The starting design was a nanobody (VHH) that sat with all three CDR loops against a largely helical face of its target, a SiaC family regulatory phosphoprotein domain-containing protein from Bacteroidota. None of the binders described here was made or assayed, and both their structures and their outcomes are predictions.

Target sequence: MSPYVVQGTGETPGVVLDKEVGRFEFTGKSLPEDAKEFYGPILAWFDEYSTATNPQTILKMKMDYFNTASSKMLLEVFERIKTLHEAGSKVVIEWHYHEDDEDMYDAGQDYSDMIGVPFEFVSHQQAMA

Starting nanobody: AVQLQASGGGFVQPGGSLRLSCAASGFTILLLKMGWFRQAPGKEREFVSAISVRGSRIYYADSVKGRFTISRDNSKNTVYLQMNSLRAEDTATYYCAAVNLGQSFDSGEDYWGQGTQVTVSS

Residues are numbered sequentially along each chain, not by an antibody scheme. In CDR1, Leu31 rested on the target's Lys72, Leu75 and Met114, while Lys33 formed a salt bridge with target Asp103. In CDR2, Val53 and Arg54 covered the target's Asp110, Asp113 and Met114, and Arg57 paired with target Asp110. CDR3 placed Leu101 against the target's Phe66, Ala107 and Tyr111, with Asn100, Gln103 and Glu109 hydrogen bonding along the target stretch from Tyr65 to Ser71. This design served as the first lead.

Round 1 introduced L31H + K33S, which was predicted to be severely damaging. The variant could not be placed reliably on the target. Serine cannot replace the lysine's salt bridge to target Asp103, and histidine is a more polar partner for target Leu75 and Met114, so either swap could have been responsible.

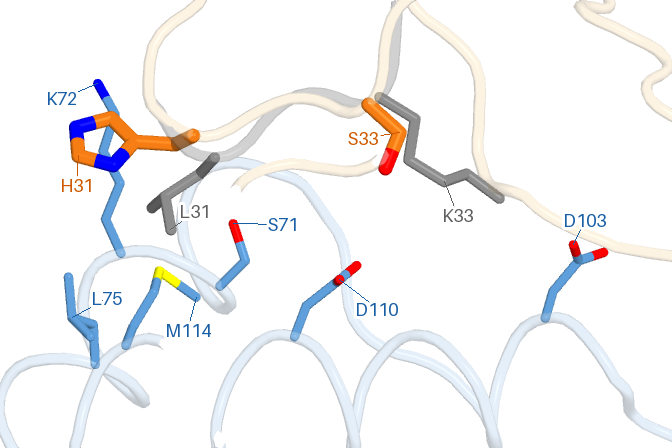
L31H + K33S laid onto the earlier pose near target Lys72, Leu75, Asp103 and Met114, with old side chains in gray, new ones in orange and target residues in blue. In every panel, a dashed line is a polar contact in that particular model; the text goes by what most predictions agree on, which may be fewer bonds.

In round 2, L31V + S52R + N100Y + L101W was expected to hurt greatly. No dependable binding arrangement emerged. Three swaps added bulk, facing target Asp110, Thr68 and Ala107 respectively, which suggested crowding without singling out a culprit.

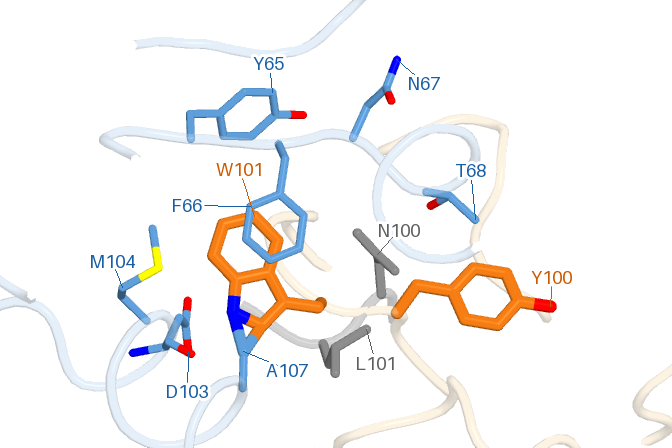
L101W and N100Y beside target Phe66, Thr68 and Ala107.

Round 3 tried L31S + R54N + R57H, and the modelled interaction became much weaker. Again the position of the binder was uncertain. Removing two arginines probably reduced its attraction to the acidic target helix bearing Asp106, Asp110 and Asp113, while serine offered little of leucine's nonpolar surface.

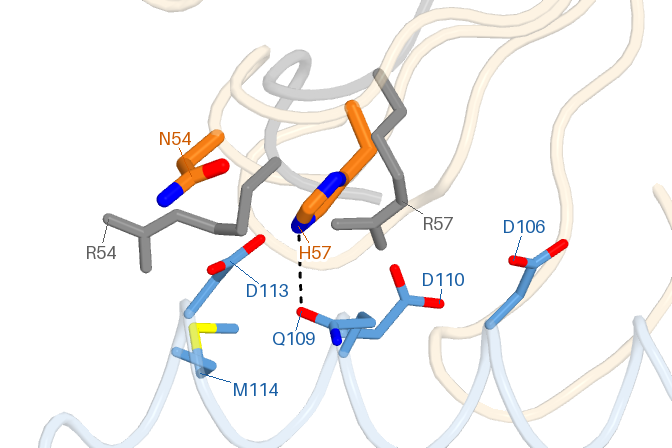
R57H and R54N near target Asp106, Asp110 and Asp113.

The swaps of round 4, S52N + V53R + R54W, were predicted to impair binding sharply. With no trustworthy model of the complex, the cause could only be inferred. The binder's Val53 had lain directly against target Asp110 and Met114, where an arginine flanked by a tryptophan may not have fitted.

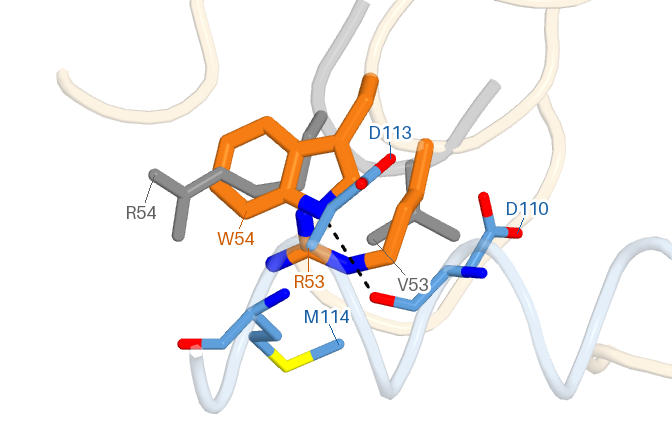
R54W and V53R by target Asp110, Asp113 and Met114.

Round 5 made L31I + N100D, a pair predicted to be highly damaging. The binder's Ile31 still met target Lys72 and Leu75 but missed Met114. Its Asp100 touched target Thr68 without the asparagine's hydrogen bonds to Ser71 and the Phe66 backbone, plausibly because a carboxylate lacks the amide's donor group. The salt bridge to target Asp103 also disappeared, and the starting design remained the current lead.

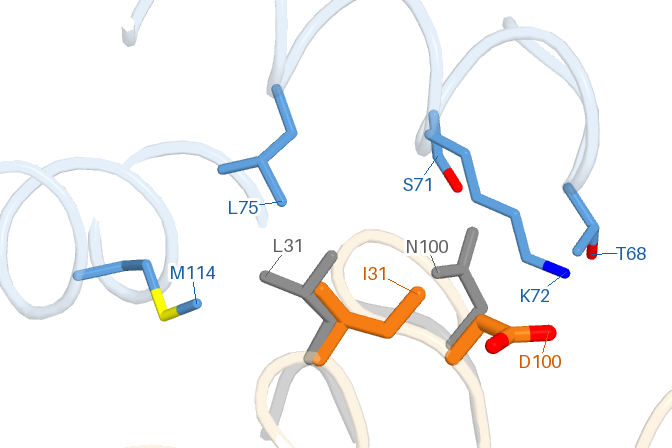
N100D and L31I near target Thr68, Ser71, Leu75 and Met114, with the old binder laid onto the new pose.

Round 6 made V53A + N100Y, a pair predicted to improve binding. The binder's Ala53 only grazed target Met114, while its Tyr100 exchanged hydrogen bonds for packing along target Thr68, Ser71 and Lys72. The nanobody shifted, and its Lys33 switched from target Asp103 to Asp110. A smaller residue in CDR2 and a broader one in CDR3 may have allowed this reseating, though their effects were not separated. The variant became the current lead.

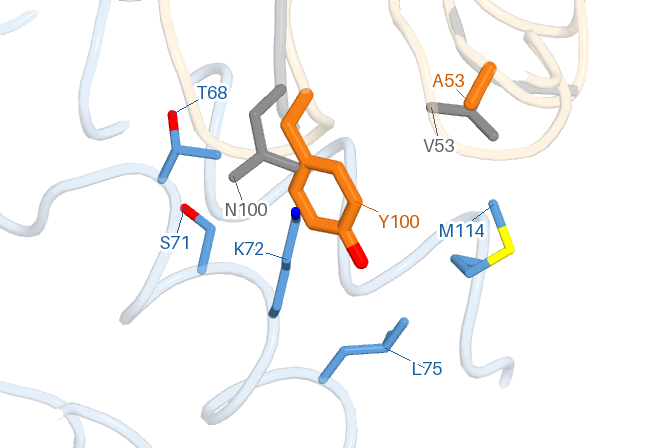
N100Y and V53A near target Thr68, Ser71, Lys72 and Met114, with the old binder laid onto the new pose.

With L101I + Q103R in round 7, the modelled interaction weakened greatly. The binder's Ile101 gained target Ala107 and a backbone hydrogen bond to Ser71, but left Met114. Its Arg103 kept the bond to the target's Phe66 backbone and reached Tyr65, yet lost the glutamine's contacts with Thr68 and Ser71. The longer, charged side chain may have suited this neutral polar patch poorly.

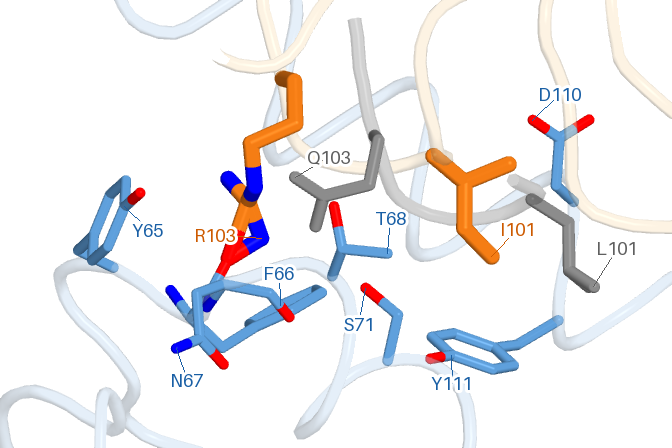
Q103R and L101I among target Tyr65, Phe66, Ser71 and Tyr111.

Round 8 brought L32Q + S56G + Y100T, which was predicted to be advantageous. The binder's Thr100 both packed against and hydrogen bonded to target Thr68, a dual role suited to its methyl and hydroxyl groups. Its Gln32 merely brushed that residue, and Gly56 gave up a bond to target Asp113. The nanobody moved again, returning Lys33 to target Asp103 and letting Ser52 hydrogen bond to target Asp110. All three swaps were carried forward.

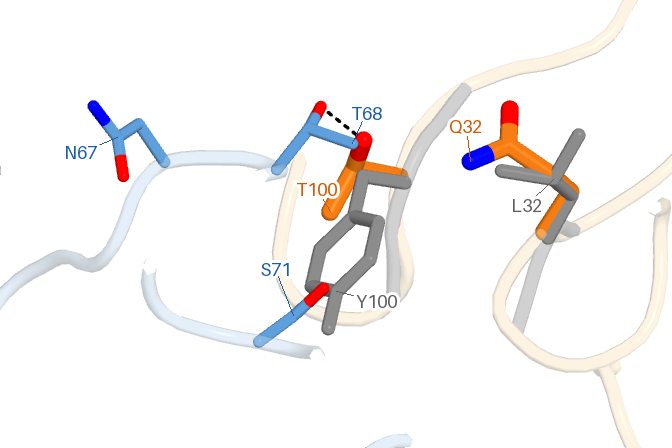
Y100T and L32Q beside target Asn67, Thr68 and Ser71, with the old binder laid onto the new pose.

In round 9, L30Y + Q103R was expected to hurt substantially. Although the binder's Tyr30 gained packing against target Leu75, its Arg103 only leaned on target Tyr65, whereas glutamine had also hydrogen bonded to that residue and to the Phe66 backbone. Losing those bonds seemed the likelier cause.

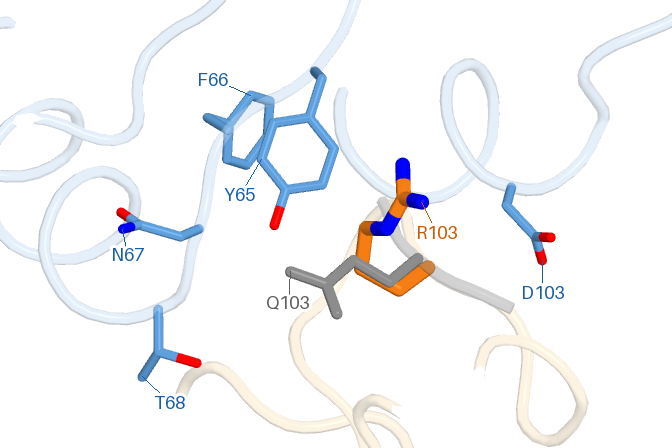
Q103R next to target Tyr65, Phe66 and Asn67.

Round 10 combined S52Y + R54V + R57E + Q103W and was predicted to impair binding severely. No reliable complex was obtained. In the current lead, Arg54 and Arg57 formed salt bridges with target Asp113 and Asp106. Removing both and placing a glutamate by this acidic helix probably introduced repulsion, while large aromatics replaced two hydrogen-bonding residues.

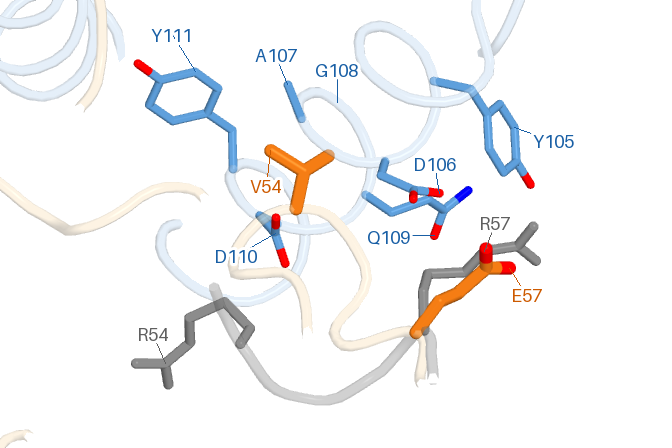
R57E and R54V laid onto the earlier pose near target Asp106, Gln109 and Asp110.

Round 11 tested T100N + L101I + Q103R + D110A, and the modelled interaction got weaker. The binder's Asn100 hydrogen bonded to target Ser71 instead of Thr68, and its Arg103 again lacked the bonds to target Tyr65 and Phe66. Ile101 kept the leucine's partners, and the binder's own position 110 made no lasting contact before or after. The altered polar contacts therefore offered the best explanation.

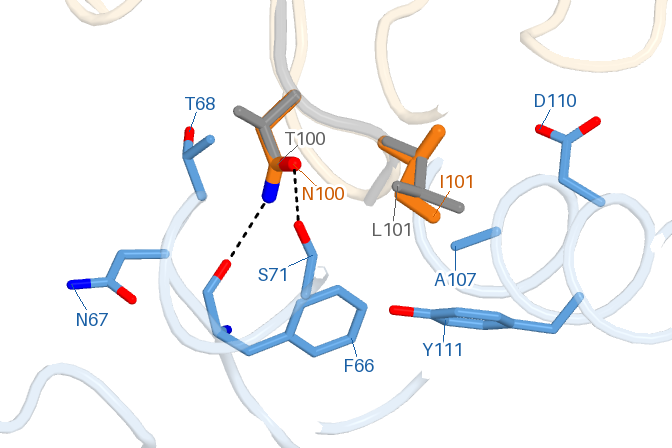
L101I and T100N near target Thr68, Ser71, Ala107 and Tyr111.

Round 12 tested L30Y + R54S + L101I + D110A, which was expected to help. The binder's Ser54 surrendered the salt bridge to target Asp113 but hydrogen bonded to both Asp110 and Asp113, suggesting that a short hydroxyl could serve these carboxylates well. Its Ile101 added target Asp110 to the packing against Ala107 and Tyr111. Binder Tyr30 made only glancing contacts and Ala110 no steady ones. No single swap could be credited, and all four entered the current lead.

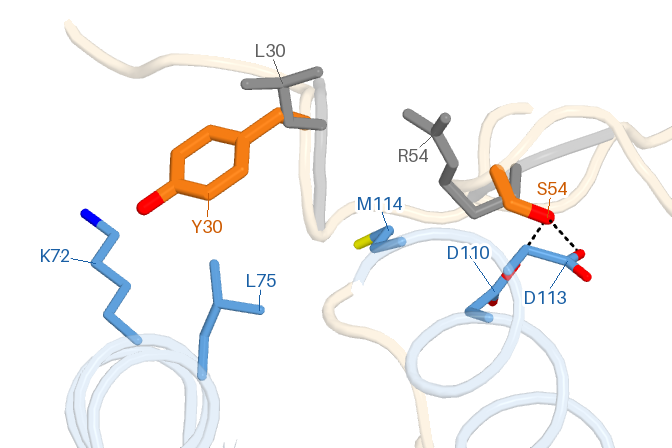
R54S and L30Y by target Leu75, Asp110, Asp113 and Met114.

In round 13, S52V + A53N + G102R was predicted to be very damaging. The variant had no convincing placement. Valine could not reproduce the hydrogen bond from binder Ser52 to target Asp110, and binder Gly102 had lain close to target Asp103, Met104 and Ala107, perhaps leaving no room for arginine.

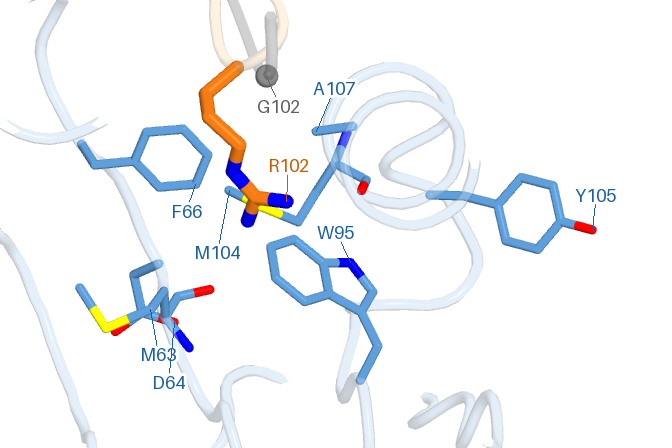
G102R laid onto the earlier pose among target Phe66, Met104 and Ala107.

Round 14 introduced Y30F + T100A + E109Y, leaving the modelled interaction far weaker. The binder's Phe30 settled against target Leu75 and Met114, and its position 109 remained marginal. Binder Ala100, however, could not hydrogen bond to target Thr68, and Gln103 lost its bond to the target's Phe66 backbone. Extra nonpolar packing apparently did not offset these losses.

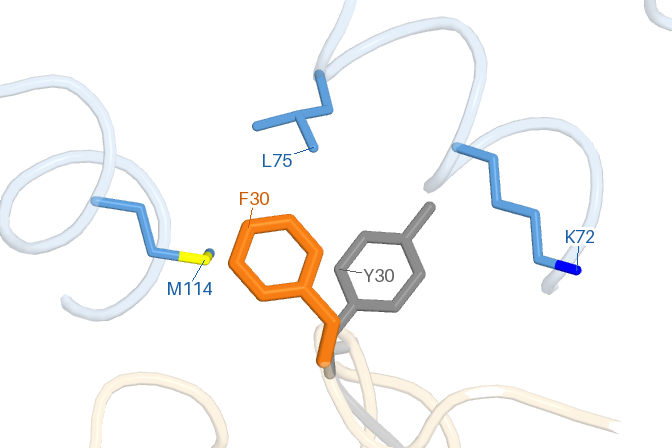
Y30F beside target Lys72, Leu75 and Met114.

The set in round 15, L31Y + I101L + S104R, was expected to hurt badly. The binder's Arg104 gained a salt bridge with target Asp103, but its Tyr31 traded target Ser71 and Met114 for Leu75. Its Leu101 lost target Ala107 and Asp110 while gaining a backbone bond to Ser71. Because earlier leads had accommodated Leu101, suspicion fell more on the other two swaps, particularly the bulky tyrosine.

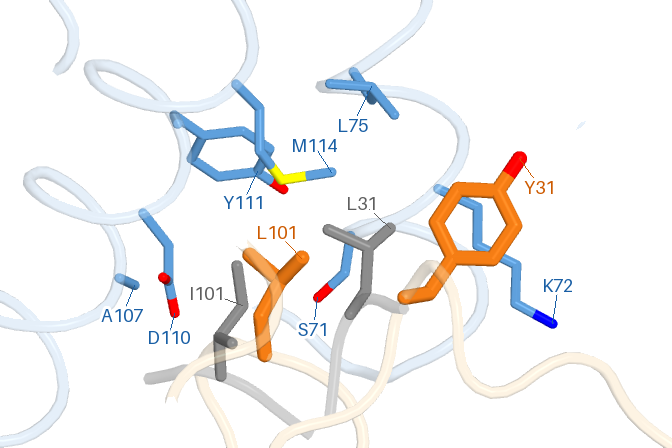
I101L and L31Y near target Lys72, Leu75, Ala107, Tyr111 and Met114.

Round 16 paired I101L + Q103R and was predicted to impair binding. The binder's Leu101 touched target Phe66 in place of Asp110, while its Arg103 once more lacked the hydrogen bonds to target Tyr65 and Phe66. Q103R had now accompanied a decline with either leucine or isoleucine at position 101, implicating the arginine, although it was never tried alone.

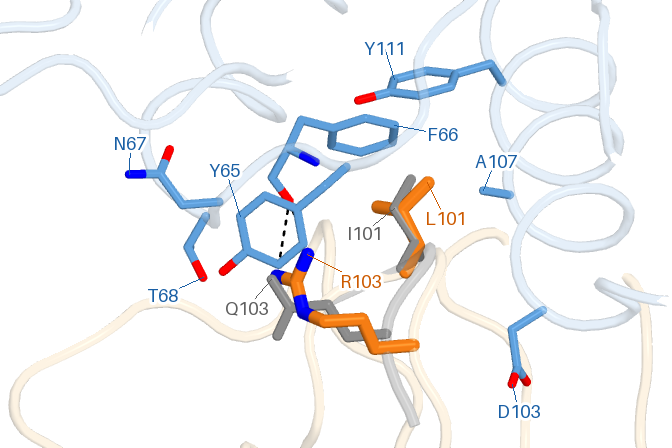
I101L and Q103R near target Tyr65, Phe66, Ala107 and Tyr111.

The best design overall was thus that of round 12, which carried L30Y + L32Q + V53A + R54S + S56G + N100T + L101I + D110A relative to the start. Its interface was modelled with confidence, and it was predicted to bind far better than the starting nanobody.

Final nanobody: AVQLQASGGGFVQPGGSLRLSCAASGFTIYLQKMGWFRQAPGKEREFVSAISASGGRIYYADSVKGRFTISRDNSKNTVYLQMNSLRAEDTATYYCAAVTIGQSFDSGEAYWGQGTQVTVSS

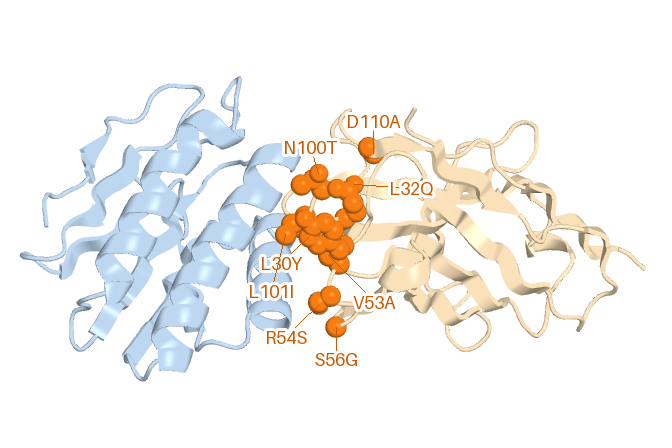
The whole final complex, with the target in pale blue, the binder in pale orange and the side chains that differ from the start as orange spheres.

Taken together, the predictions favored a binder that met three neighboring surfaces. Along the target's acidic helix they favored positive charges and hydrogen bond donors: binder Lys33 for target Asp103, binder Arg57 and Tyr59 for target Asp106, and the binder's compact Ser52, Ala53 and Ser54 around target Asp110 and Asp113. On the nonpolar patches they favored medium aliphatic side chains, with binder Leu31 against target Lys72 and Met114, and isoleucine or leucine at 101 against target Ala107 and Tyr111. Along the target's Tyr65 to Thr68 they favored neutral polar partners, the binder's Thr100 and Gln103.

Because swaps always came in groups, the warnings are inferences. Every variant that replaced binder Leu31 or Gln103 fared worse, as did those with acids at 57 or 100, or with large side chains at 52, 53 or 102. An added salt bridge did not ensure a predicted gain, and the models generally preferred modest side chains that fitted closely and preserved the hydrogen bonds on both sides of the nonpolar contacts.